# Shaping a nanobody against a heavy-metal chelation domain protein

The surface this nanobody covers is a patchwork of helices, strands and loops, mixing hydrophobic and charged side chains and taking in the tail of the chain. It belongs to our target, a heavy-metal chelation domain-containing protein from Pelotomaculum propionicicum.

Target sequence: MPVGQLAKHIKSWNFFDAAIGLAAINSVINTPERIKQLSGIAASDHKQISVFDYFADMIKGKNVAVIGHFPGLEKLAESCQLSILDRLPKAGDYPDPACEYILPTQDFVFITASTLVNKTLPRLLELSRNAFTVLWGPSTPMTPVLFNYGIDMLYGTVVVAQQSTRQSVEEGGTRSTFEQVSAYKVSLETNKRVKIF

Starting nanobody: QVKLQESGGGLVQPGESLTLSCAVSVRISDLKRAGWYRQAPGKQREMVASINRVDMTYYLDSVKGRFTVSRDNTKNTVKLQMNSLKPEDTAIYYCNADLLRDGPIVDYWGQGTQVTVSS

The two are predicted to dock like this:
């Protein structure tokens, strides 16, 4: 399935079916090889910090909106004008009415990827057109197609399986091989994307 | 229609500097991203430098450290400062910008300005 068709399918699904579809789609596109191809560096070489720590210096003194539920965000309110809009709209619903008044005046808008499943993302992006907009979370599809809809940055997760070998130094030491599964935070920015002519 | 107009190209000697300007017909704050591409004869167009609306910048490896992209909100321009120019920098340089409109982002290009560095 072409990546552009994939994005359209995500937008057209109801909340539950789209969430199931999103996980399946991400299992195909959020791979270590594809992230290296798109970003130019391995998944493990991306900064391994929260998206909010990534932007910590840039958001100081700014109007910042976060759409989604993210425990521990309260520390950001110490450095910026933080608005948290943490309700997930139902399929076919409009965004939280507060979004209509808050988002147009924001410098930064962080949107949870779960908004892909409820068809409200297009409206949220329209309201956020004057802000730097980040789609983030472990379910974020890491595809440049989303940049065509006003998203400036994708901040998601890629799982890498590696084999490791270690030897016990305790009495009777043993050598063992095990599979180590790591979840790496990865980002794609529209600024790094090469235009296709 | 959004219009981009480049200026500042010309003929220079190796090691010299040029500043390219791109006049933008919309407010600079309305751009999601702006940047500079170049195309030498017989080669593919390549990104040289870009800047987004929060001033994060990206550069082609071969120009990093020599070129600086910037936005000037008061003059409504995007600039490319090109220092320590080399013959391999000879190309047509194009201004490019992305805007958010109703619907998908729309991509705009200038007509280009020639930069020639004598060999």
């Amino acid at each position: 399935m072409p990546v552009g068709q994939l994005a359209k399918h995500i937008k057209s699904w109801n909340f539950f079916d789209a969430a199931i579809g999103l996980a399946a789609i991400n299992s195909v596109i959020n791979t270590p090889e594809r992230i290296k191809q798109l970003s130019g560096i391995a998944a493990s070489d991306h900064k391994q910090i929260s998206v909010f720590d990534y932007f910590a210096d840039m958001i100081k003194g700014k109007n910042v909106a976060v759409i989604g539920h993210f425990p521990g965000l309260e520390k950001l309110a110490e450095s910026c004008q933080l608005s948290i809009l943490d309700r997930l709209p139902k399929a076919g619903d409009y965004p939280d009415p507060a979004c209509e008044y808050i988002l147009p005046t924001q410098d930064f808008v962080f949107i949870t990827a779960s908004t892909l499943v409820n068809k409200t993302l297009p409206r949220l992006l329209e309201l956020s057109r004057n802000a730097f907009t980040v789609l983030w979370g472990p379910s974020t599809p890491m595809t440049p197609v989303l940049f065509n809809y006003g998203i400036d940055m994708l901040y998601g997760t890629v799982v890498v399986a590696q084999q490791s070998t270690r030897q016990s130094v305790e009495e009777g030491g043993t050598r063992s091989t095990f599979e180590q599964v790591s979840a790496y935070k990865v980002s794609l920015e529209t600024n790094k994307r090469v235009k296709i002519f | 229609q959004v219009k981009l107009q480049e200026s500042g190209g010309g003929l220079v000697q190796p090691g010299e500097s040029l500043t390219l300007s791109c006049a933008v017909s919309v407010r600079i704050s309305d751009l999601k991203r702006a940047g500079w591409y170049r195309q030498a004869p017989g080669k593919q167009r390549e990104m040289v430098a870009s800047i987004n609306r929060v001033d994060m910048t990206y550069y082609l490896d071969s120009v990093k450290g020599r070129f600086t992209v910037s936005r000037d909100n008061t003059k409504n321009t995007v600039k490319l400062q090109m220092n320590s120019l080399k013959p391999e920098d000879t190309a047509i340089y194009y201004c490019n910008a992305d805007l958010l409109r109703d619907g998908p982002i729309v991509d705009y290009w200038g007509q280009g300005t020639q930069v020639t560095v004598s060999s």

All structures and outcomes here are computational, judged from a predicted interface and never from an assay. Numbering runs sequentially along each chain, without an antibody scheme. Each step mutates the template, meaning the best design so far, and is compared with it.

## CDR2 and CDR3 at the target's loops

We begin with Arg53 to Lys and Asp102 to Gly. Binder Arg53 hydrogen-bonds to the backbone of target Arg129 and Asn130, while binder Asp102 pairs with target Arg129 but sits near the like-charged Glu126. Is this variant predicted to bind less well than the template?

No, better, and it becomes the template. Lys53 keeps the bond to Asn130 and rests on target Ala131 and Phe132, while Gly102 makes no lasting contact. Relief of repulsion from Glu126 may help, but neither mutation can be credited alone.

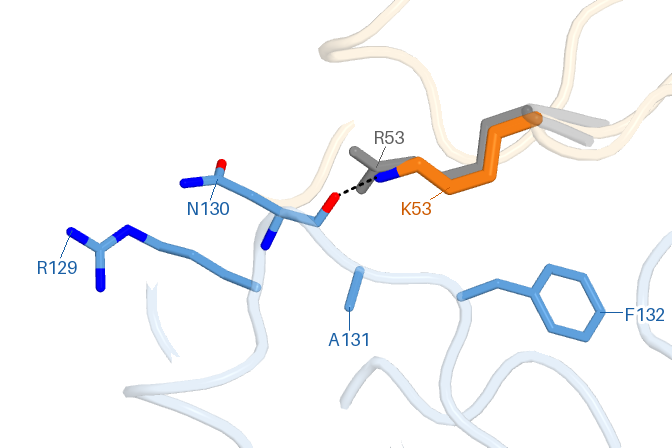
Arg53 to Lys beside target Arg129, Asn130, Ala131 and Phe132, with the old side chain gray, the new one orange and target residues blue. Only one of the repeated predictions is pictured each time, with dashes for its possible hydrogen bonds; the text follows the consensus of the predictions, so the two can differ.

Binder Asp98 forms a salt bridge with target Lys195. What is the predicted binding outcome of Asp98 to Glu?

An improvement, so Glu98 joins the template. It keeps that bridge and adds one to target Arg193, against which it also lies. The extra methylene probably lets the carboxylate reach both positive charges.

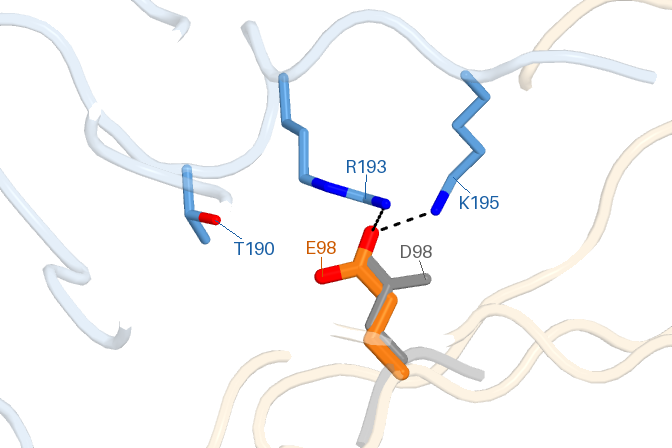
Asp98 to Glu, with target Thr190, Arg193 and Lys195.

## Around the target's tail and the neighboring loops

Binder Arg33 rests on target Thr190, close to the positive charge of Lys195. Would Arg33 to Ile tighten or loosen the modelled grip?

Loosen it, so the template stays. Ile33 touches target Thr190 and Asn191, and binder Tyr58 loses contact with target Glu189. Removing a like charge sounds helpful, but a branched hydrophobic residue may suit this polar spot poorly.

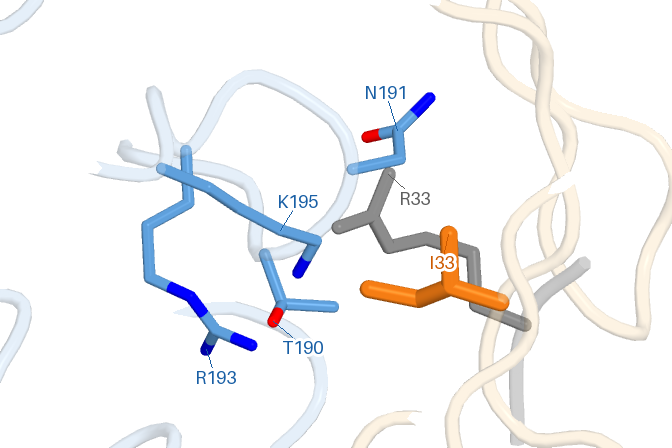
Arg33 to Ile, with target Thr190, Asn191, Arg193 and Lys195.

Now take Arg33 to Leu with Ile105 to Phe. Besides Arg33's contact with target Thr190, this involves binder Ile105, which lies against target Asn148 and Arg193 and shares a backbone hydrogen bond with Asn148. Can you say what the pair does to the predicted interaction?

It loosens it greatly. Leu33 sits much as Ile33 did, while Phe105 keeps Asn148 but trades Arg193 for target Lys11. The ring may be too bulky here, though the two effects cannot be separated.

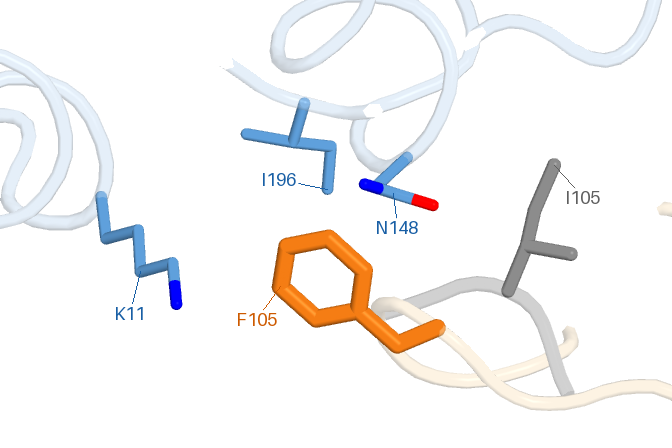
Ile105 to Phe, with target Lys11, Asn148 and Ile196 and the old binder laid onto the new pose.

Binder Asp107 forms salt bridges with target Arg193 and Lys195. Would Asp107 to Tyr change the predicted binding?

Yes, it becomes far weaker. Tyr107 only grazes target Asn148, and both bridges are gone. A neutral ring apparently cannot replace an acid beside these basic residues.

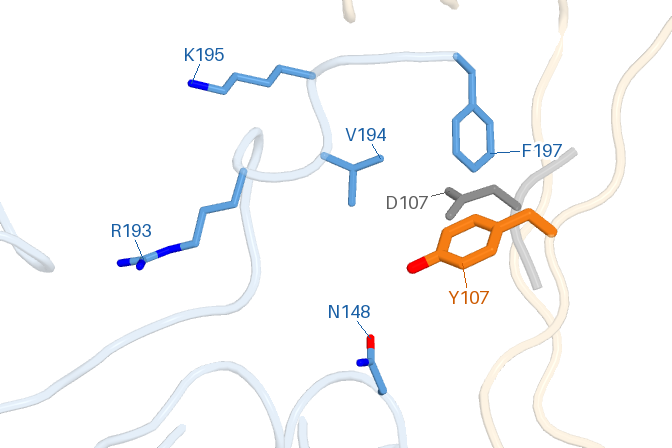
Asp107 to Tyr, with target Asn148, Arg193, Lys195 and Phe197.

Next come Lys32 to Met and Tyr58 to Leu. Binder Lys32 pairs with target Asp152 and hydrogen-bonds to the backbone of Ala131 and Gly150. Binder Tyr58 hydrogen-bonds to target Glu189 and leans on Asn191. Is the double mutant expected to bind less well?

Yes, much less well. Met32 retains only a touch on Gly150, and Leu58 only on Asn191. Binder Lys53 takes up Asp152, evidently without making up the loss. Methionine lacks lysine's charge and hydrogen-bond donors, a plausible cause that this step does not isolate.

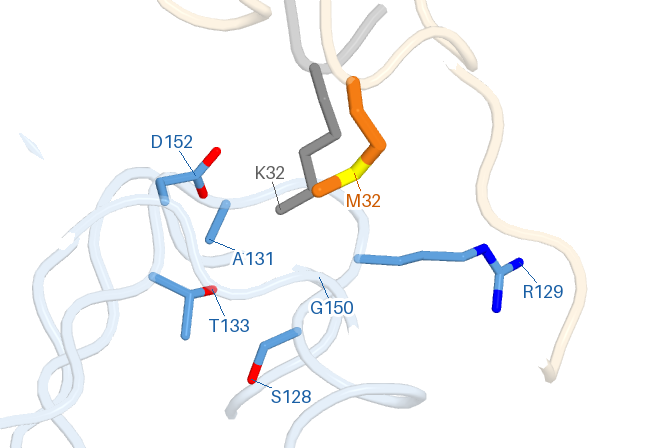
Lys32 to Met, with target Ala131, Gly150 and Asp152.

## Across the three CDRs

Binder Ile28, in CDR1, has no stable contact with the target. What is the computed outcome of Ile28 to Leu?

No meaningful shift, and the template keeps Ile28. Leucine makes no contact either, so the target probably has little way to tell these isomers apart.

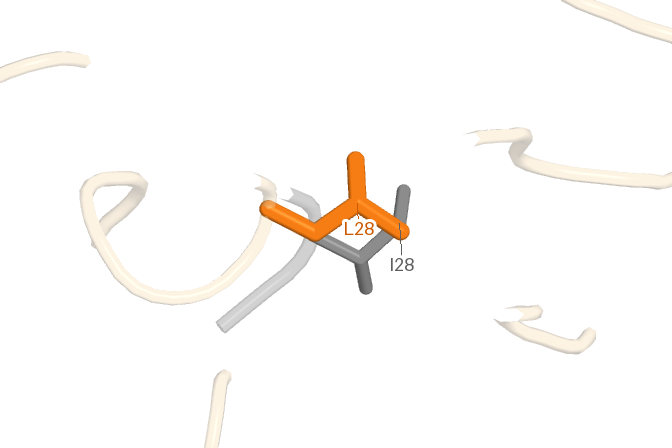
Ile28 to Leu, with no target residue near enough to draw.

Binder Pro104, in CDR3, lies against target Tyr149. Would Pro104 to Leu tighten or loosen the predicted grip?

Tighten it, and Leu104 is carried forward. It still meets Tyr149, and its neighbor Ile105 now also reaches target Gly150. Leucine may cover the aromatic ring better, or losing proline's rigidity may let the loop settle closer.

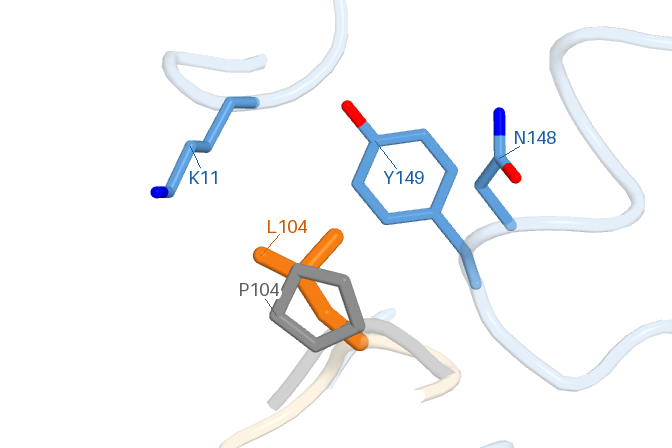
Pro104 to Leu, with target Lys11, Asn148 and Tyr149.

Consider Tyr58 to Leu with Leu100 to His. Binder Tyr58 touches target Glu189 and Asn191. Binder Leu100 rests on target Arg129 and Gly150, with a backbone hydrogen bond to Arg129. What do these mutations do to the modelled interaction?

They loosen it. Leu58 again lets go of Glu189, and His100 keeps its neighbors but loses the hydrogen bond. A polar ring may fit less comfortably along the arginine's side chain, although either mutation could be responsible.

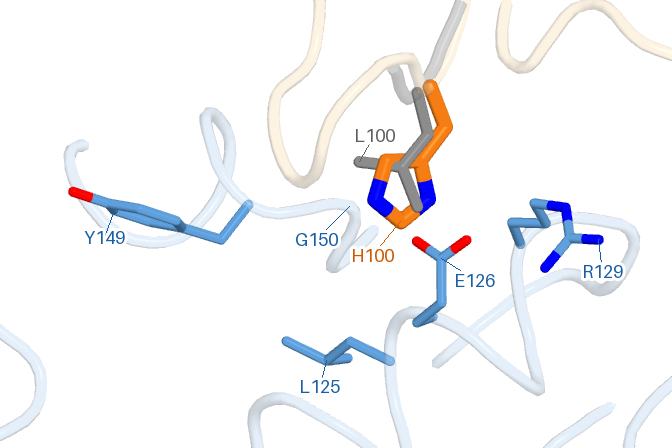
Leu100 to His, with target Glu126, Arg129, Tyr149 and Gly150.

Now Arg33 to Ile comes with Arg101 to Glu. Binder Arg33 sits on target Thr190 near Arg193 and Lys195, and binder Arg101 just brushes target Arg129. Would the pair be expected to bind any differently from the template?

Yes, more weakly. Ile33 again meets Thr190 and Asn191, Glu101 finds no steady partner, and binder Asp107 loses its bridge to Arg193. Since Ile33 lowered predicted binding by itself earlier, it may be enough to explain this.

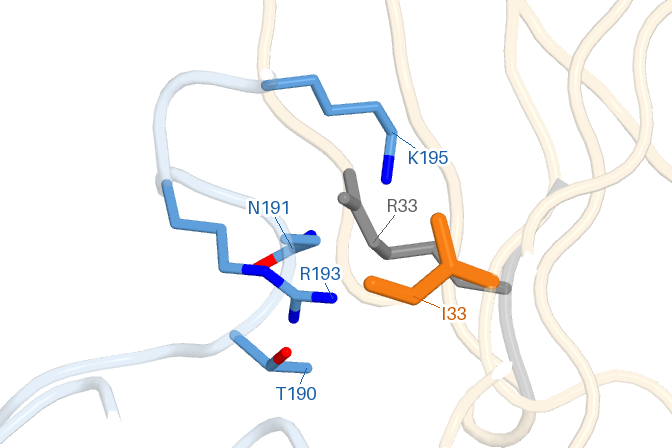
Arg33 to Ile, with target Thr190, Asn191, Arg193 and Lys195.

Try Ala34 to Leu with Tyr58 to Ala. Binder Ala34 has no lasting target contact, whereas Tyr58 has its ring on target Glu189 and Asn191 and its hydrogen bond to Glu189. Is this variant predicted to bind less well?

No, about as well, and the template stands. Leu34 stays out of contact, Ala58 touches only Asn191, and binder Met56 picks up Glu189. Unless Leu34 compensates, the tyrosine seems dispensable. That shifts suspicion for the earlier paired losses toward Met32 and His100, though leucine at 58 is never tested alone.

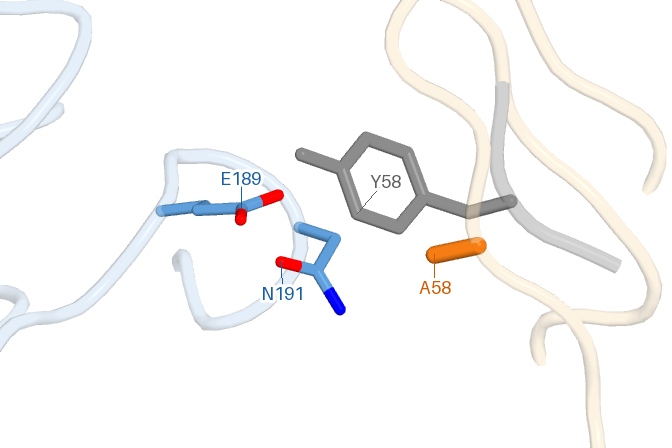
Tyr58 to Ala, with target Glu189 and Asn191.

Ile28 to Leu returns, now with Leu104 in the template and binder Ile28 still clear of the target. What is the predicted outcome this time?

No real change, so Ile28 remains. Leu28 again finds nothing to hold, as suits a position outside the interface.

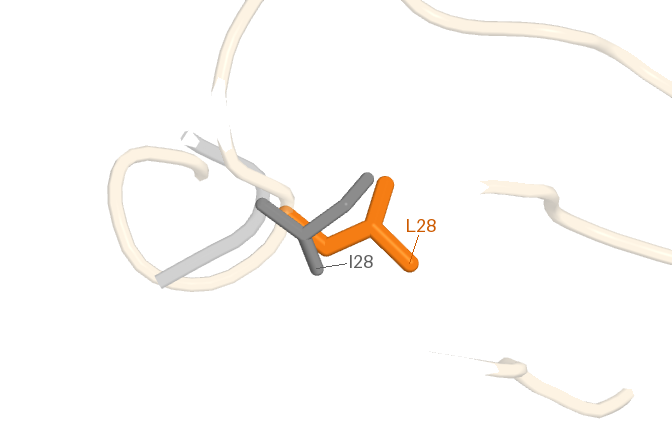
Ile28 to Leu, with no target residue within drawing range.

Nearby, binder Asp30 also lacks a steady partner on the target. Would Asp30 to Ser tighten or loosen the computed grip?

Neither, most likely, and it is not adopted. Ser30 only skims target Asn130, suggesting that the charge at this edge matters little.

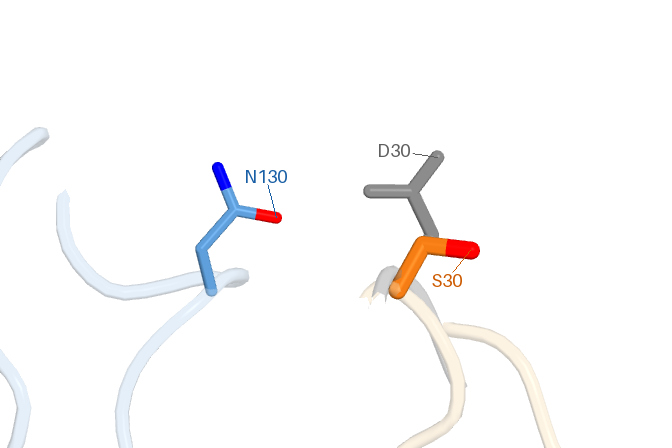
Asp30 to Ser, with target Asn130.

## The rim around the target's tail

Return to binder Asp107, paired with target Arg193 and Lys195. What does Asp107 to Trp do to the predicted interaction?

It loosens it. Trp107 makes only glancing contact with target Asn148 and Arg193, and binder Tyr37 slips off Lys195. As with tyrosine, aromatic bulk seems a poor exchange for the salt bridges.

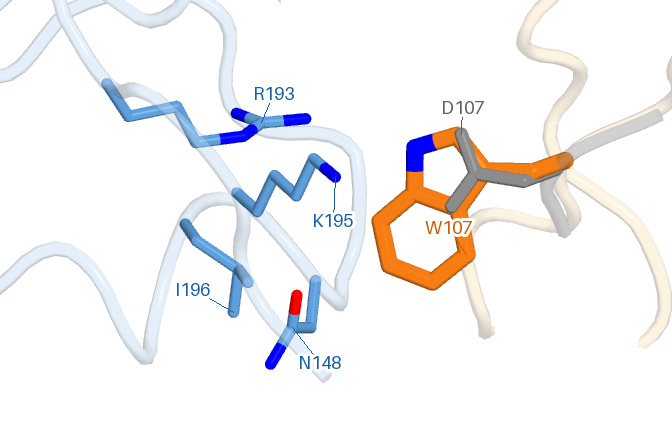
Asp107 to Trp, with target Asn148, Arg193, Lys195 and Ile196.

Tyr58 to Phe removes only the hydroxyl from the binder ring that lies on target Glu189 and Asn191 and hydrogen-bonds to Glu189. Would the modelled binding differ from the template's?

No, essentially not, and Tyr58 stays. Phe58 lies on the same residues without the hydrogen bond, which therefore appears to contribute little, in line with the alanine variant.

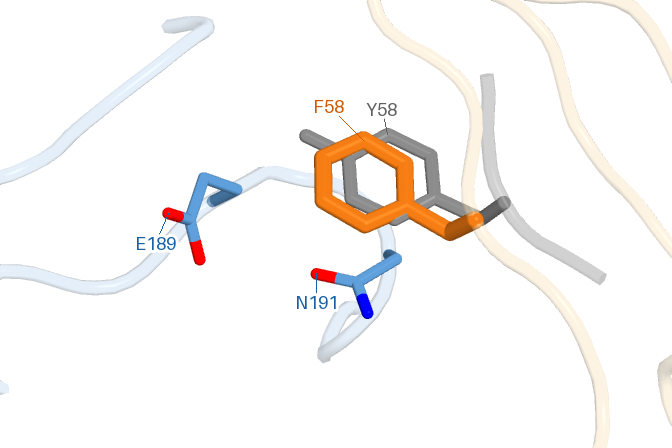
Tyr58 to Phe, with target Glu189 and Asn191.

## What the target wants from a binder

The best design carries Arg53 to Lys, Asp102 to Gly, Asp98 to Glu and Pro104 to Leu. It is predicted to bind far better than the starting nanobody, with a confidently modelled interface.

Final nanobody: QVKLQESGGGLVQPGESLTLSCAVSVRISDLKRAGWYRQAPGKQREMVASINKVDMTYYLDSVKGRFTVSRDNTKNTVKLQMNSLKPEDTAIYYCNAELLRGGLIVDYWGQGTQVTVSS

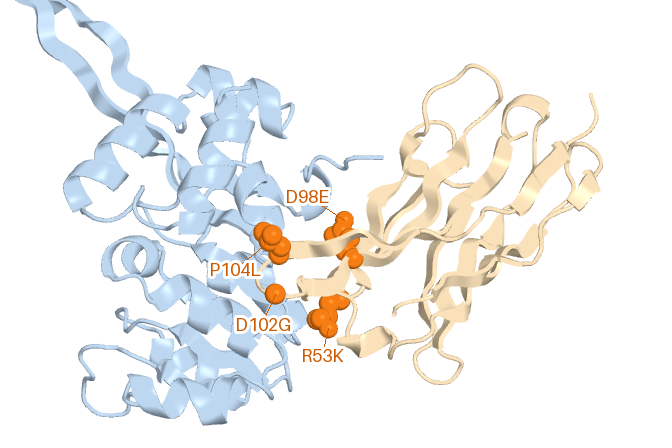
The whole final complex, with the target pale blue, the binder pale orange and side chains that differ from the start as orange spheres.

Above all, the predictions favor acids facing target Arg193 and Lys195: glutamate at binder position 98 and aspartate at 107. They also favor leucine at 104 against target Tyr149. On evidence from paired mutations only, they support Lys53 together with Gly102, Lys32 against target Asp152, and aliphatic Leu100 and Ile105 near target Gly150.

Hydrophobic contacts complete the modelled interface, though no step tests them. Binder Val54 and Met56 cover target Met58 and Phe132, while framework Tyr37, Arg45 and Trp109 meet target Phe197.

The predictions argue against aromatics at binder position 107 and against replacing Arg33 with a branched hydrophobic residue, despite its like-charged neighbors. Binder positions 28, 30, 34 and 58 tolerate some changes, but none of those tried brings a predicted gain.